A phenylalanine next to the N-terminus marks the site on this target, a DUF370 domain-containing protein from Bacillaceae. It belongs to a small patch of strands, beside which a helix presents leucines and an isoleucine among charged side chains. The binder is an 88-residue minibinder. All structures here are computed, and every verdict on binding is a prediction from scoring a modelled interface, not a measurement.

Target sequence: MFIHIGENVIIQSDDVVAILDRQLVKSSSIVSEFLEKQTQPIVELTKIEYKSVVVTVDHIYFSPLSSSTLKKRAQLILDLESVLEEEVM

Starting binder sequence: MSLIDAIVEVAKRARREGESVVVYRPSFNVFISARPVGDKIVAFVQTDDGDMPGYVVNIYRDSRGRLRARIRAYRDLRLVGVEDVLID

The predicted pose of the binder on its target:
Amino acid sequence: MFIHIGENVIIQSDDVVAILDRQLVKSSSIVSEFLEKQTQPIVELTKIEYKSVVVTVDHIYFSPLSSSTLKKRAQLILDLESVLEEEVM
Amino acid sequence: MSLIDAIVEVAKRARREGESVVVYRPSFNVFISARPVGDKIVAFVQTDDGDMPGYVVNIYRDSRGRLRARIRAYRDLRLVGVEDVLID
């Protein structure tokens, strides 16, 4: 399923490796080291302050949307699909 | 064309193609994504900063053989509405 991550950019939810809060990126050495080890191209979706970092298999996106917004979108997709599987059974 | 009609059209495409699809609708300034799940279609309406309401679409034929869609609308996994529309 697709997730809109800002600025007309749509990614597949299955490609998401991590959704990182900006404050965590700035304050956590573990998170910073994780990002430094990634080799995929960086895509800056906003020229103003980013709110989250979306790591995918193909790209690292600096998104204007908050990590909580993006995590909620990803979770709603999974949860609604689970409700359907229960109805089918 | 209503938002429900737009959701149904994206759902029909996802059903026909058997895979996830996403379409931008300029008149509503939204992205509509859909994926088949079993015999139904799950769809979401997405904006940059808005909520992401979910829809479960069931496409079926009525007793006269006409194609209809039943759309269940969800907010935070709670069923908040049901629409049933002729699409034939």

In the starting model, the binder's Val22, Phe31 and Ser33 cover the target's Phe2, His4 and Ile10, while its Gln46 hydrogen-bonds to the target backbone. Binder Val42, Phe44, Met52 and Leu77 lie against the target helix. This is our first baseline, and mutations are carried forward only when a design beats the baseline of the moment.

The first design changes Ala34 to Gln in the binder's second strand, and it underperforms in silico. The alanine only grazes target Met1, and with glutamine the complex has no reliable pose. The longer side chain may be hard to accommodate, though the contacts cannot establish that.

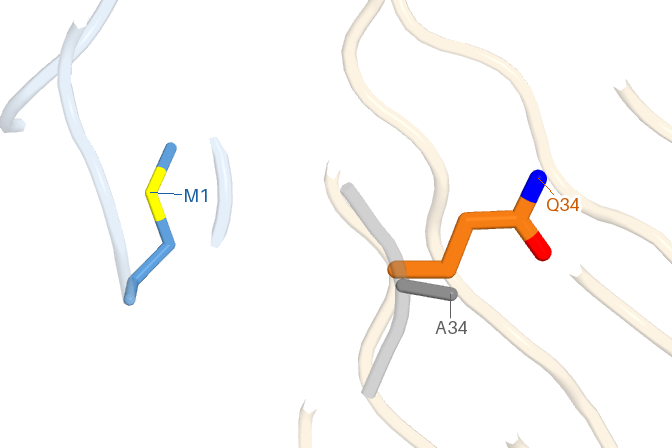
Ala34 to Gln beside target Met1, with the old side chain in gray, the new one in orange and the target in blue. In every panel, a dashed line is a polar contact in that particular model; the description keeps to bonds found in a majority of the models.

With Arg35 to Glu, Tyr55 to Glu and Leu77 to Val together, predicted affinity is far lower. In the baseline, Arg35 forms a salt bridge with target Glu81, and Leu77 rests on target Leu76, Asp79 and Leu80. The variant cannot be placed with confidence. Repulsion from target Glu81 is plausible, but any of the three mutations could contribute.

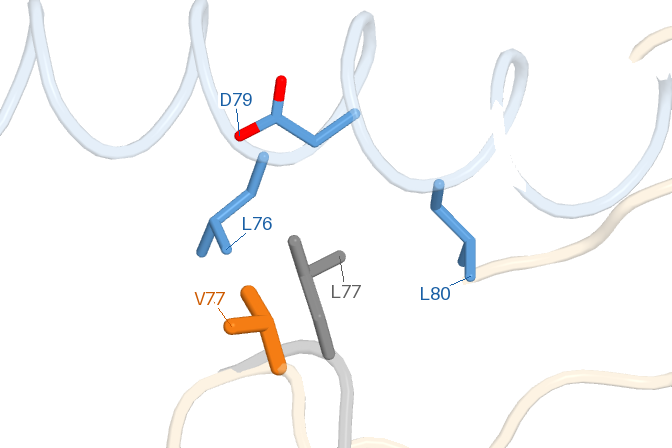
Leu77 to Val, laid onto the baseline pose, with target Leu76, Asp79 and Leu80.

Asp48 to Glu, in the loop after the third strand, makes the modelled interaction stronger. The aspartate hydrogen-bonds to target His4. Glutamate gives up that bond but still leans on the histidine, and it reaches target Gly6 and hydrogen-bonds to the backbone of target Glu7. The extra reach seems to outweigh the nearness of that residue's negative charge. This design becomes the baseline.

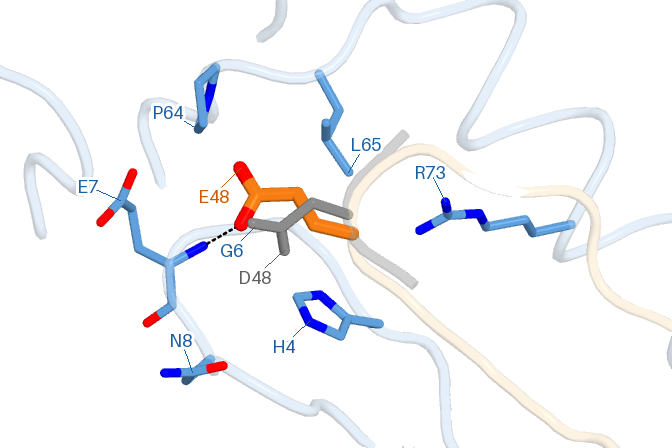
Asp48 to Glu among target His4, Gly6, Glu7 and Arg73.

Changing Val22 to Ala in the first strand lowers predicted affinity. Valine spans target Phe2 and Ile10, whereas alanine reaches only Phe2, and binder Ser33 also loses its contact with that ring. The branched side chain probably fills a hydrophobic space that a methyl group cannot.

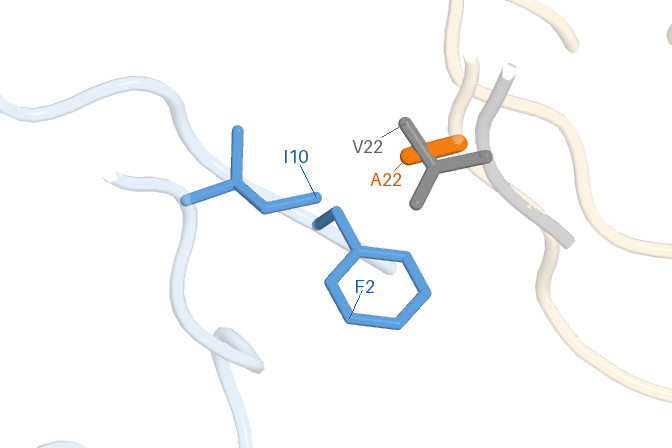
Val22 to Ala with target Phe2 and Ile10.

A design combining Val22 to Ala, Phe31 to Ile and Thr47 to Ser is far inferior by the score. Ala22 again falls short of target Ile10. Ile31 keeps the ring's partners, target His4, Asn8 and Ile10, and Ser47 keeps the backbone hydrogen bond to target Arg73. The drop exceeds that of Ala22 alone, suggesting an added cost from one or both despite the retained contacts.

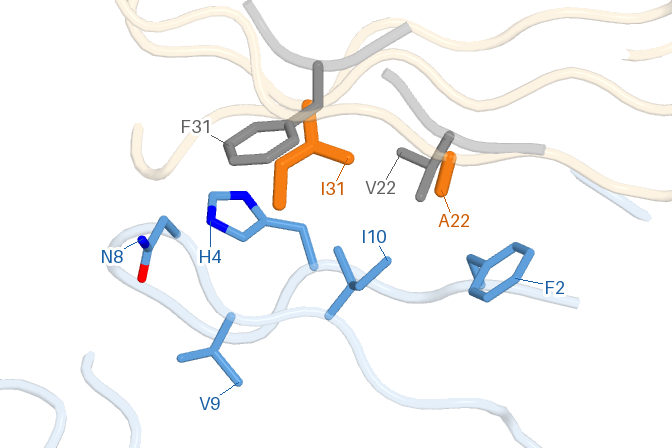
Phe31 to Ile and Val22 to Ala with target Phe2, His4, Asn8 and Ile10.

When Phe31 to Ile and Thr47 to Ser come with Gly50 to Tyr, the modelled interaction gets much weaker. Tyr50, like the glycine, hardly meets target Arg73. Ile31 retains its neighbours, but binder Glu48 loses contact with target His4 and Arg73. Isoleucine may cover the strand patch less well than a flat ring, although it is not tested alone.

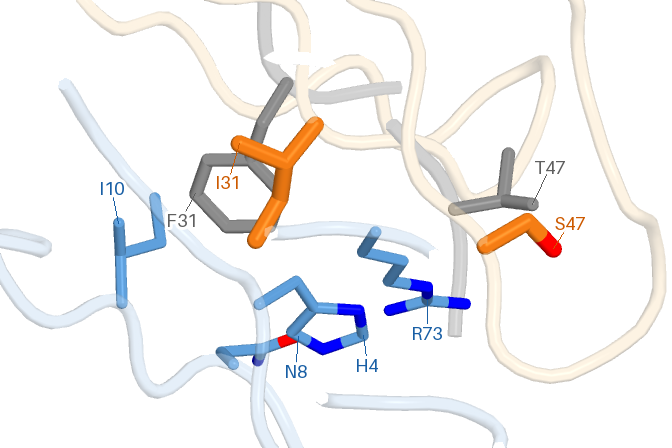
Phe31 to Ile and Thr47 to Ser with target His4, Asn8, Ile10 and Arg73.

Next come Phe31 to Glu, Ala34 to Glu and Tyr55 to Ser, and the design underperforms badly in silico. No dependable pose emerges. Of the original residues, only Phe31 makes substantial target contact, and a carboxylate would be a poor partner for target Ile10. The other two mutations might disturb the binder's own sheet.

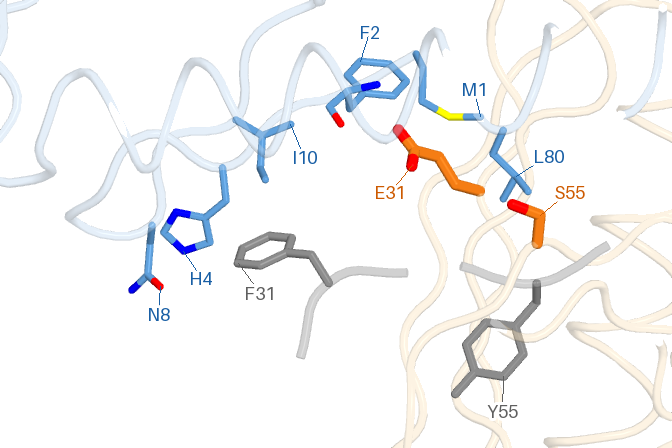
Phe31 to Glu and Tyr55 to Ser, overlaid on the baseline pose, with target His4, Asn8, Ile10 and Leu80.

Ser33 to Val, Val42 to Asn and Thr47 to Asn give a much lower predicted affinity. The binder's placement becomes uncertain, so only the old contacts guide us. Ser33 sits against target Phe2, and Val42 against target Leu80, Glu81 and Leu84. Crowding the phenylalanine or putting an amide between the leucines could each be costly.

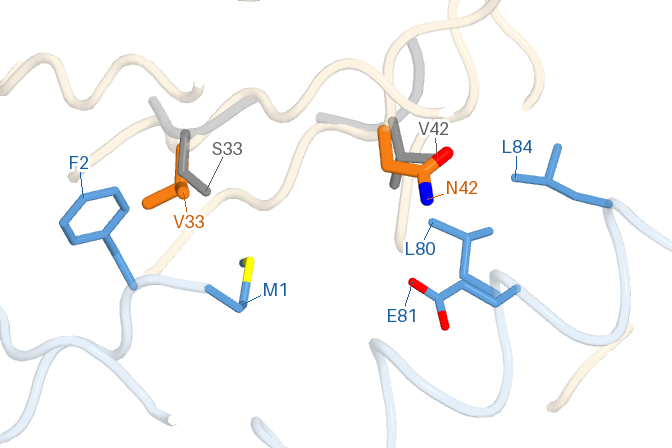
Val42 to Asn and Ser33 to Val with target Phe2, Leu80, Glu81 and Leu84.

The design carrying Val21 to Met, Phe31 to Leu and Asp76 to Arg is markedly inferior by the score. Its pose is too doubtful to read. It removes the ring beside target His4 and reverses the charge that pairs with target Lys72, both reasonable suspects, while the original Val21 only brushes target Phe2.

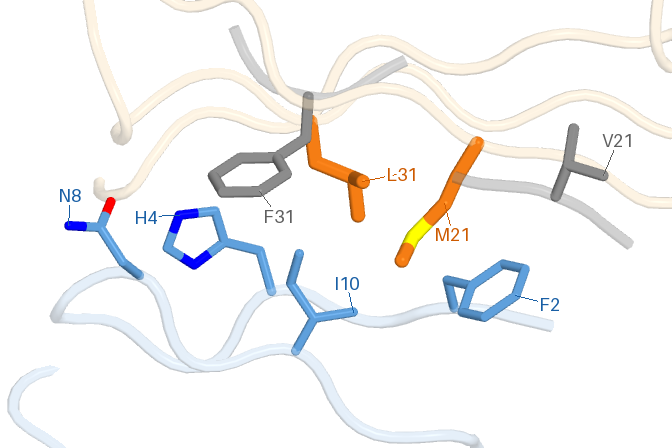
Phe31 to Leu and Val21 to Met with target Phe2, His4, Asn8 and Ile10.

With Phe31 to Tyr, Lys40 to Gly and Phe44 to Tyr, the modelled interaction weakens sharply. Tyr31 adds a hydrogen bond to target Asn8, but Gly40 nearly lets go of target Leu84, and Tyr44 loses target Leu76 and Leu80. Binder Glu48 also loses its hydrogen bonds. Poorer coverage of the helix may matter more than the new polar contact, and glycine could loosen the third strand.

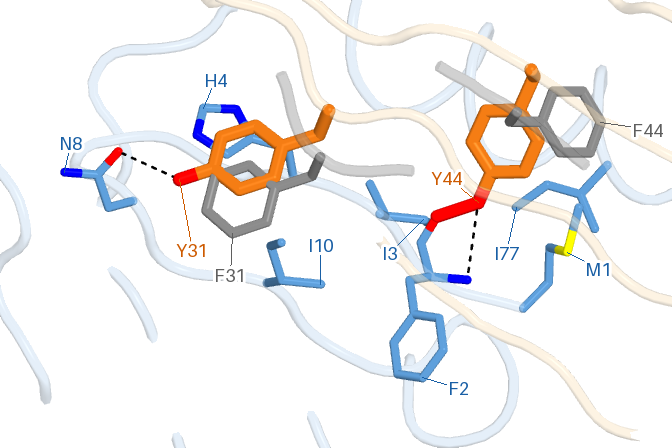
Phe44 to Tyr and Phe31 to Tyr with target Met1, His4, Asn8, Ile10 and Ile77.

Phe31 to Asp, Arg35 to Lys and Met52 to Gln together underperform by a wide margin in silico. The model offers no trustworthy arrangement. Lysine preserves the charge facing target Glu81, but the other mutations put polar groups where hydrophobic ones meet target Ile10, Leu76 and Ile77, which may be the larger problem.

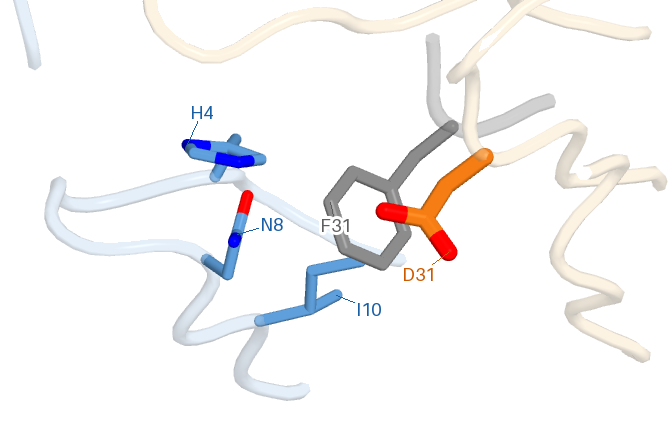
Phe31 to Asp with target His4, Asn8 and Ile10.

For Arg25 to Phe, in the first strand, predicted affinity is lower. Neither side chain makes a lasting contact with the target. Binder Glu48 slips off target His4, but the contacts do not really explain this result.

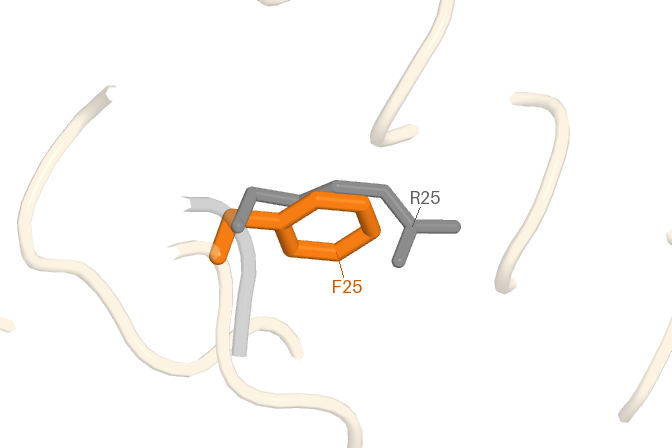
Arg25 to Phe, with no target residue near enough to be drawn.

A design with Val37 to Ile, Thr47 to Ser and Gly50 to Tyr outperforms the baseline in silico. In the second strand, Ile37 keeps the valine's contacts with target Leu84 and Glu85 and adds Glu81, while Ser47 and Tyr50 behave much like their predecessors. Elsewhere, binder Gln46 gains target Arg73 as binder Met52 loses it. The same two loop mutations fare far worse alongside Ile31, which points to a cost from Ile31, a benefit from Ile37, or both. All three mutations join Glu48 in the baseline.

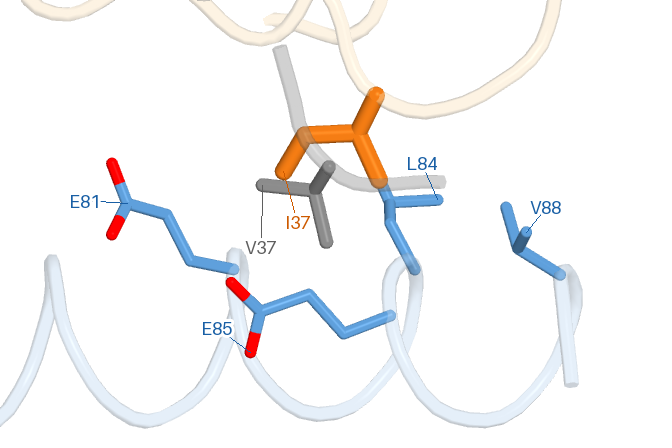
Val37 to Ile with target Glu81, Leu84, Glu85 and Val88.

Leu77 to Lys, in the loop after the fifth strand, weakens the modelled interaction. Lysine still lies along target Asp79 and Val83 and gains a hydrogen bond to target Ser82, but it loses the leucine's contact with target Leu80. The polar bond apparently does not repay the lost hydrophobic packing.

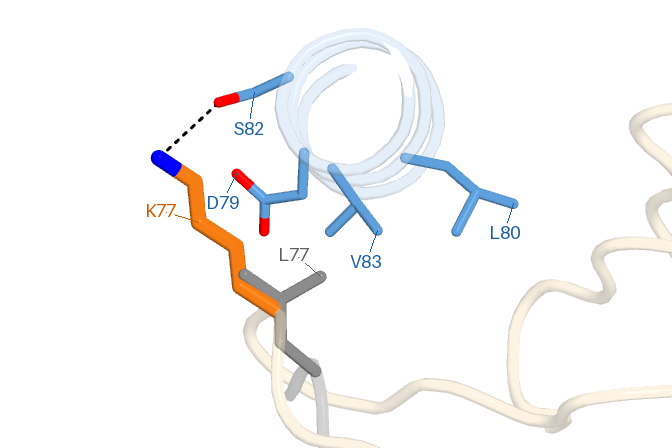
Leu77 to Lys with target Asp79, Leu80, Ser82 and Val83.

Combining Phe44 to Tyr, Glu48 to Ser and Tyr74 to Phe leaves predicted affinity far lower. Tyr44 keeps the ring's hydrophobic partners this time, and Phe74 stays on target Leu80. The clearest loss is at Ser48, which no longer reaches target Gly6 or the backbone of target Glu7, though the other mutations may share the blame.

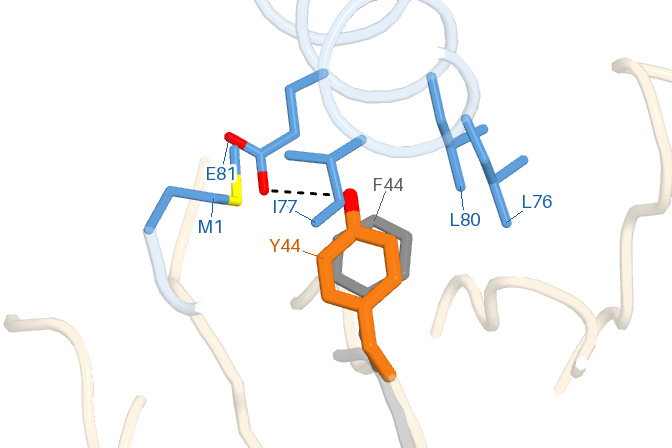
Phe44 to Tyr with target Met1, Leu76, Ile77 and Leu80.

Glu48 to Arg on its own is far inferior by the score. The baseline glutamate lies against target Gly6 and Leu65 and hydrogen-bonds to the backbone of target Glu7, while arginine yields no convincing pose. A bulky cation probably fits poorly here, particularly with target Arg73 nearby.

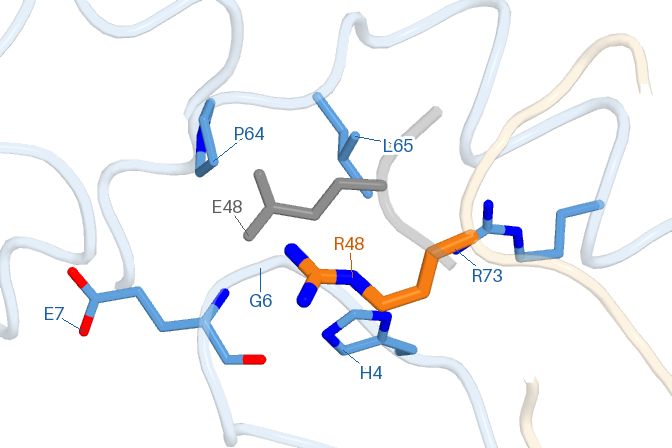
Glu48 to Arg, superimposed on the baseline pose, with target Gly6, Glu7, Leu65 and Arg73.

After Ser33 to Ala, Gln46 to Ala and Glu48 to Gly, the modelled interaction is much weaker. The pose is unresolved. These truncations remove the Gln46 amide that bonds to the backbone of target Phe2 and His4, along with the carboxylate at binder position 48. Such directional contacts likely help position the binder, but their separate contributions remain unknown.

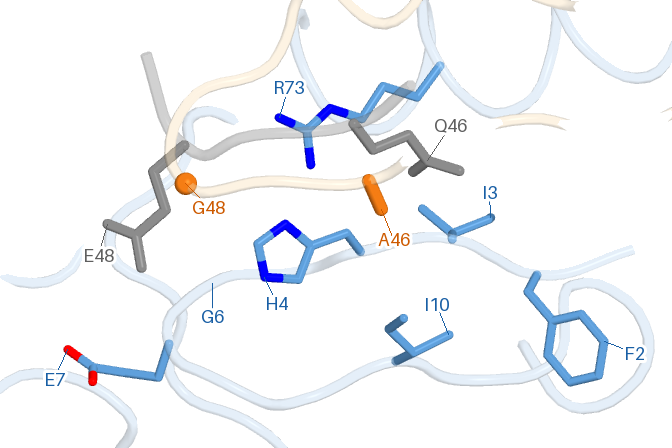
Gln46 to Ala and Glu48 to Gly with target Phe2, His4, Gly6, Glu7 and Arg73.

With Ser27 to Glu, Ile41 to Val and Phe44 to Leu, predicted affinity is higher. Binder positions 27 and 41 have no persistent target contact before or after. Leu44 keeps target Leu76 and Ile77, trading Leu80 and Glu81 for Met1. Binder Ser33 gains a hydrogen bond to the backbone of target Phe2, and binder Lys40 meets target Leu84. The smaller leucine may let the sheet settle more closely, although no design isolates it. All three mutations are kept.

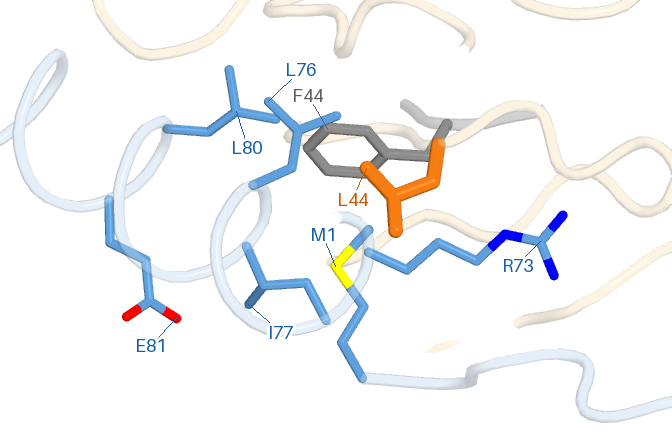
Phe44 to Leu with target Met1, Leu76, Ile77, Leu80 and Glu81.

That design is the best of the run and far superior to the start by the score. It carries Ser27 to Glu, Val37 to Ile, Ile41 to Val, Phe44 to Leu, Thr47 to Ser, Asp48 to Glu and Gly50 to Tyr.

Final binder sequence: MSLIDAIVEVAKRARREGESVVVYRPEFNVFISARPIGDKVVALVQSEDYDMPGYVVNIYRDSRGRLRARIRAYRDLRLVGVEDVLID

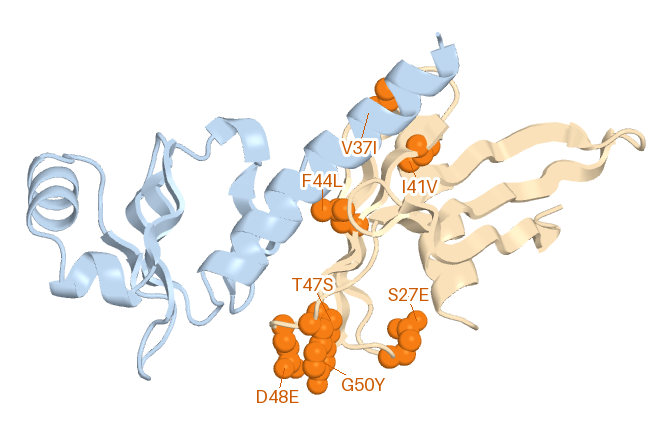
The final complex, with the target in pale blue, the binder in pale orange and the side chains that differ from the start as orange spheres.

The final interface is modelled with confidence, and its loop contacts have shifted. Binder Glu48 now shows only a backbone hydrogen bond to target Arg73. Binder Asp49 forms a salt bridge with target Lys51 and hydrogen-bonds to target Ser66 and Thr69, and binder Asp51 pairs with target Lys72.

The predictions favor a binder that covers both hydrophobic patches on this target. Over target Phe2, His4 and Ile10, that means valine at binder position 22 and phenylalanine at 31, with Ser33 and Gln46 bonding to the target backbone. Every replacement of Phe31 fares much worse, though always in company with other mutations. Along the target helix, the favored binder residues are the aliphatic Ile37, Val42, Leu44 and Leu77. Around these, the models favor an acidic binder loop, with glutamate at 48, and basic side chains facing target Glu81 and Glu87. They argue against alanine at binder position 22, phenylalanine at 25, glutamine at 34, arginine at 48 and lysine at 77, and, on the weaker evidence of combined mutations, against polar groups at 31, 42 and 44 or short side chains at 46 and 48.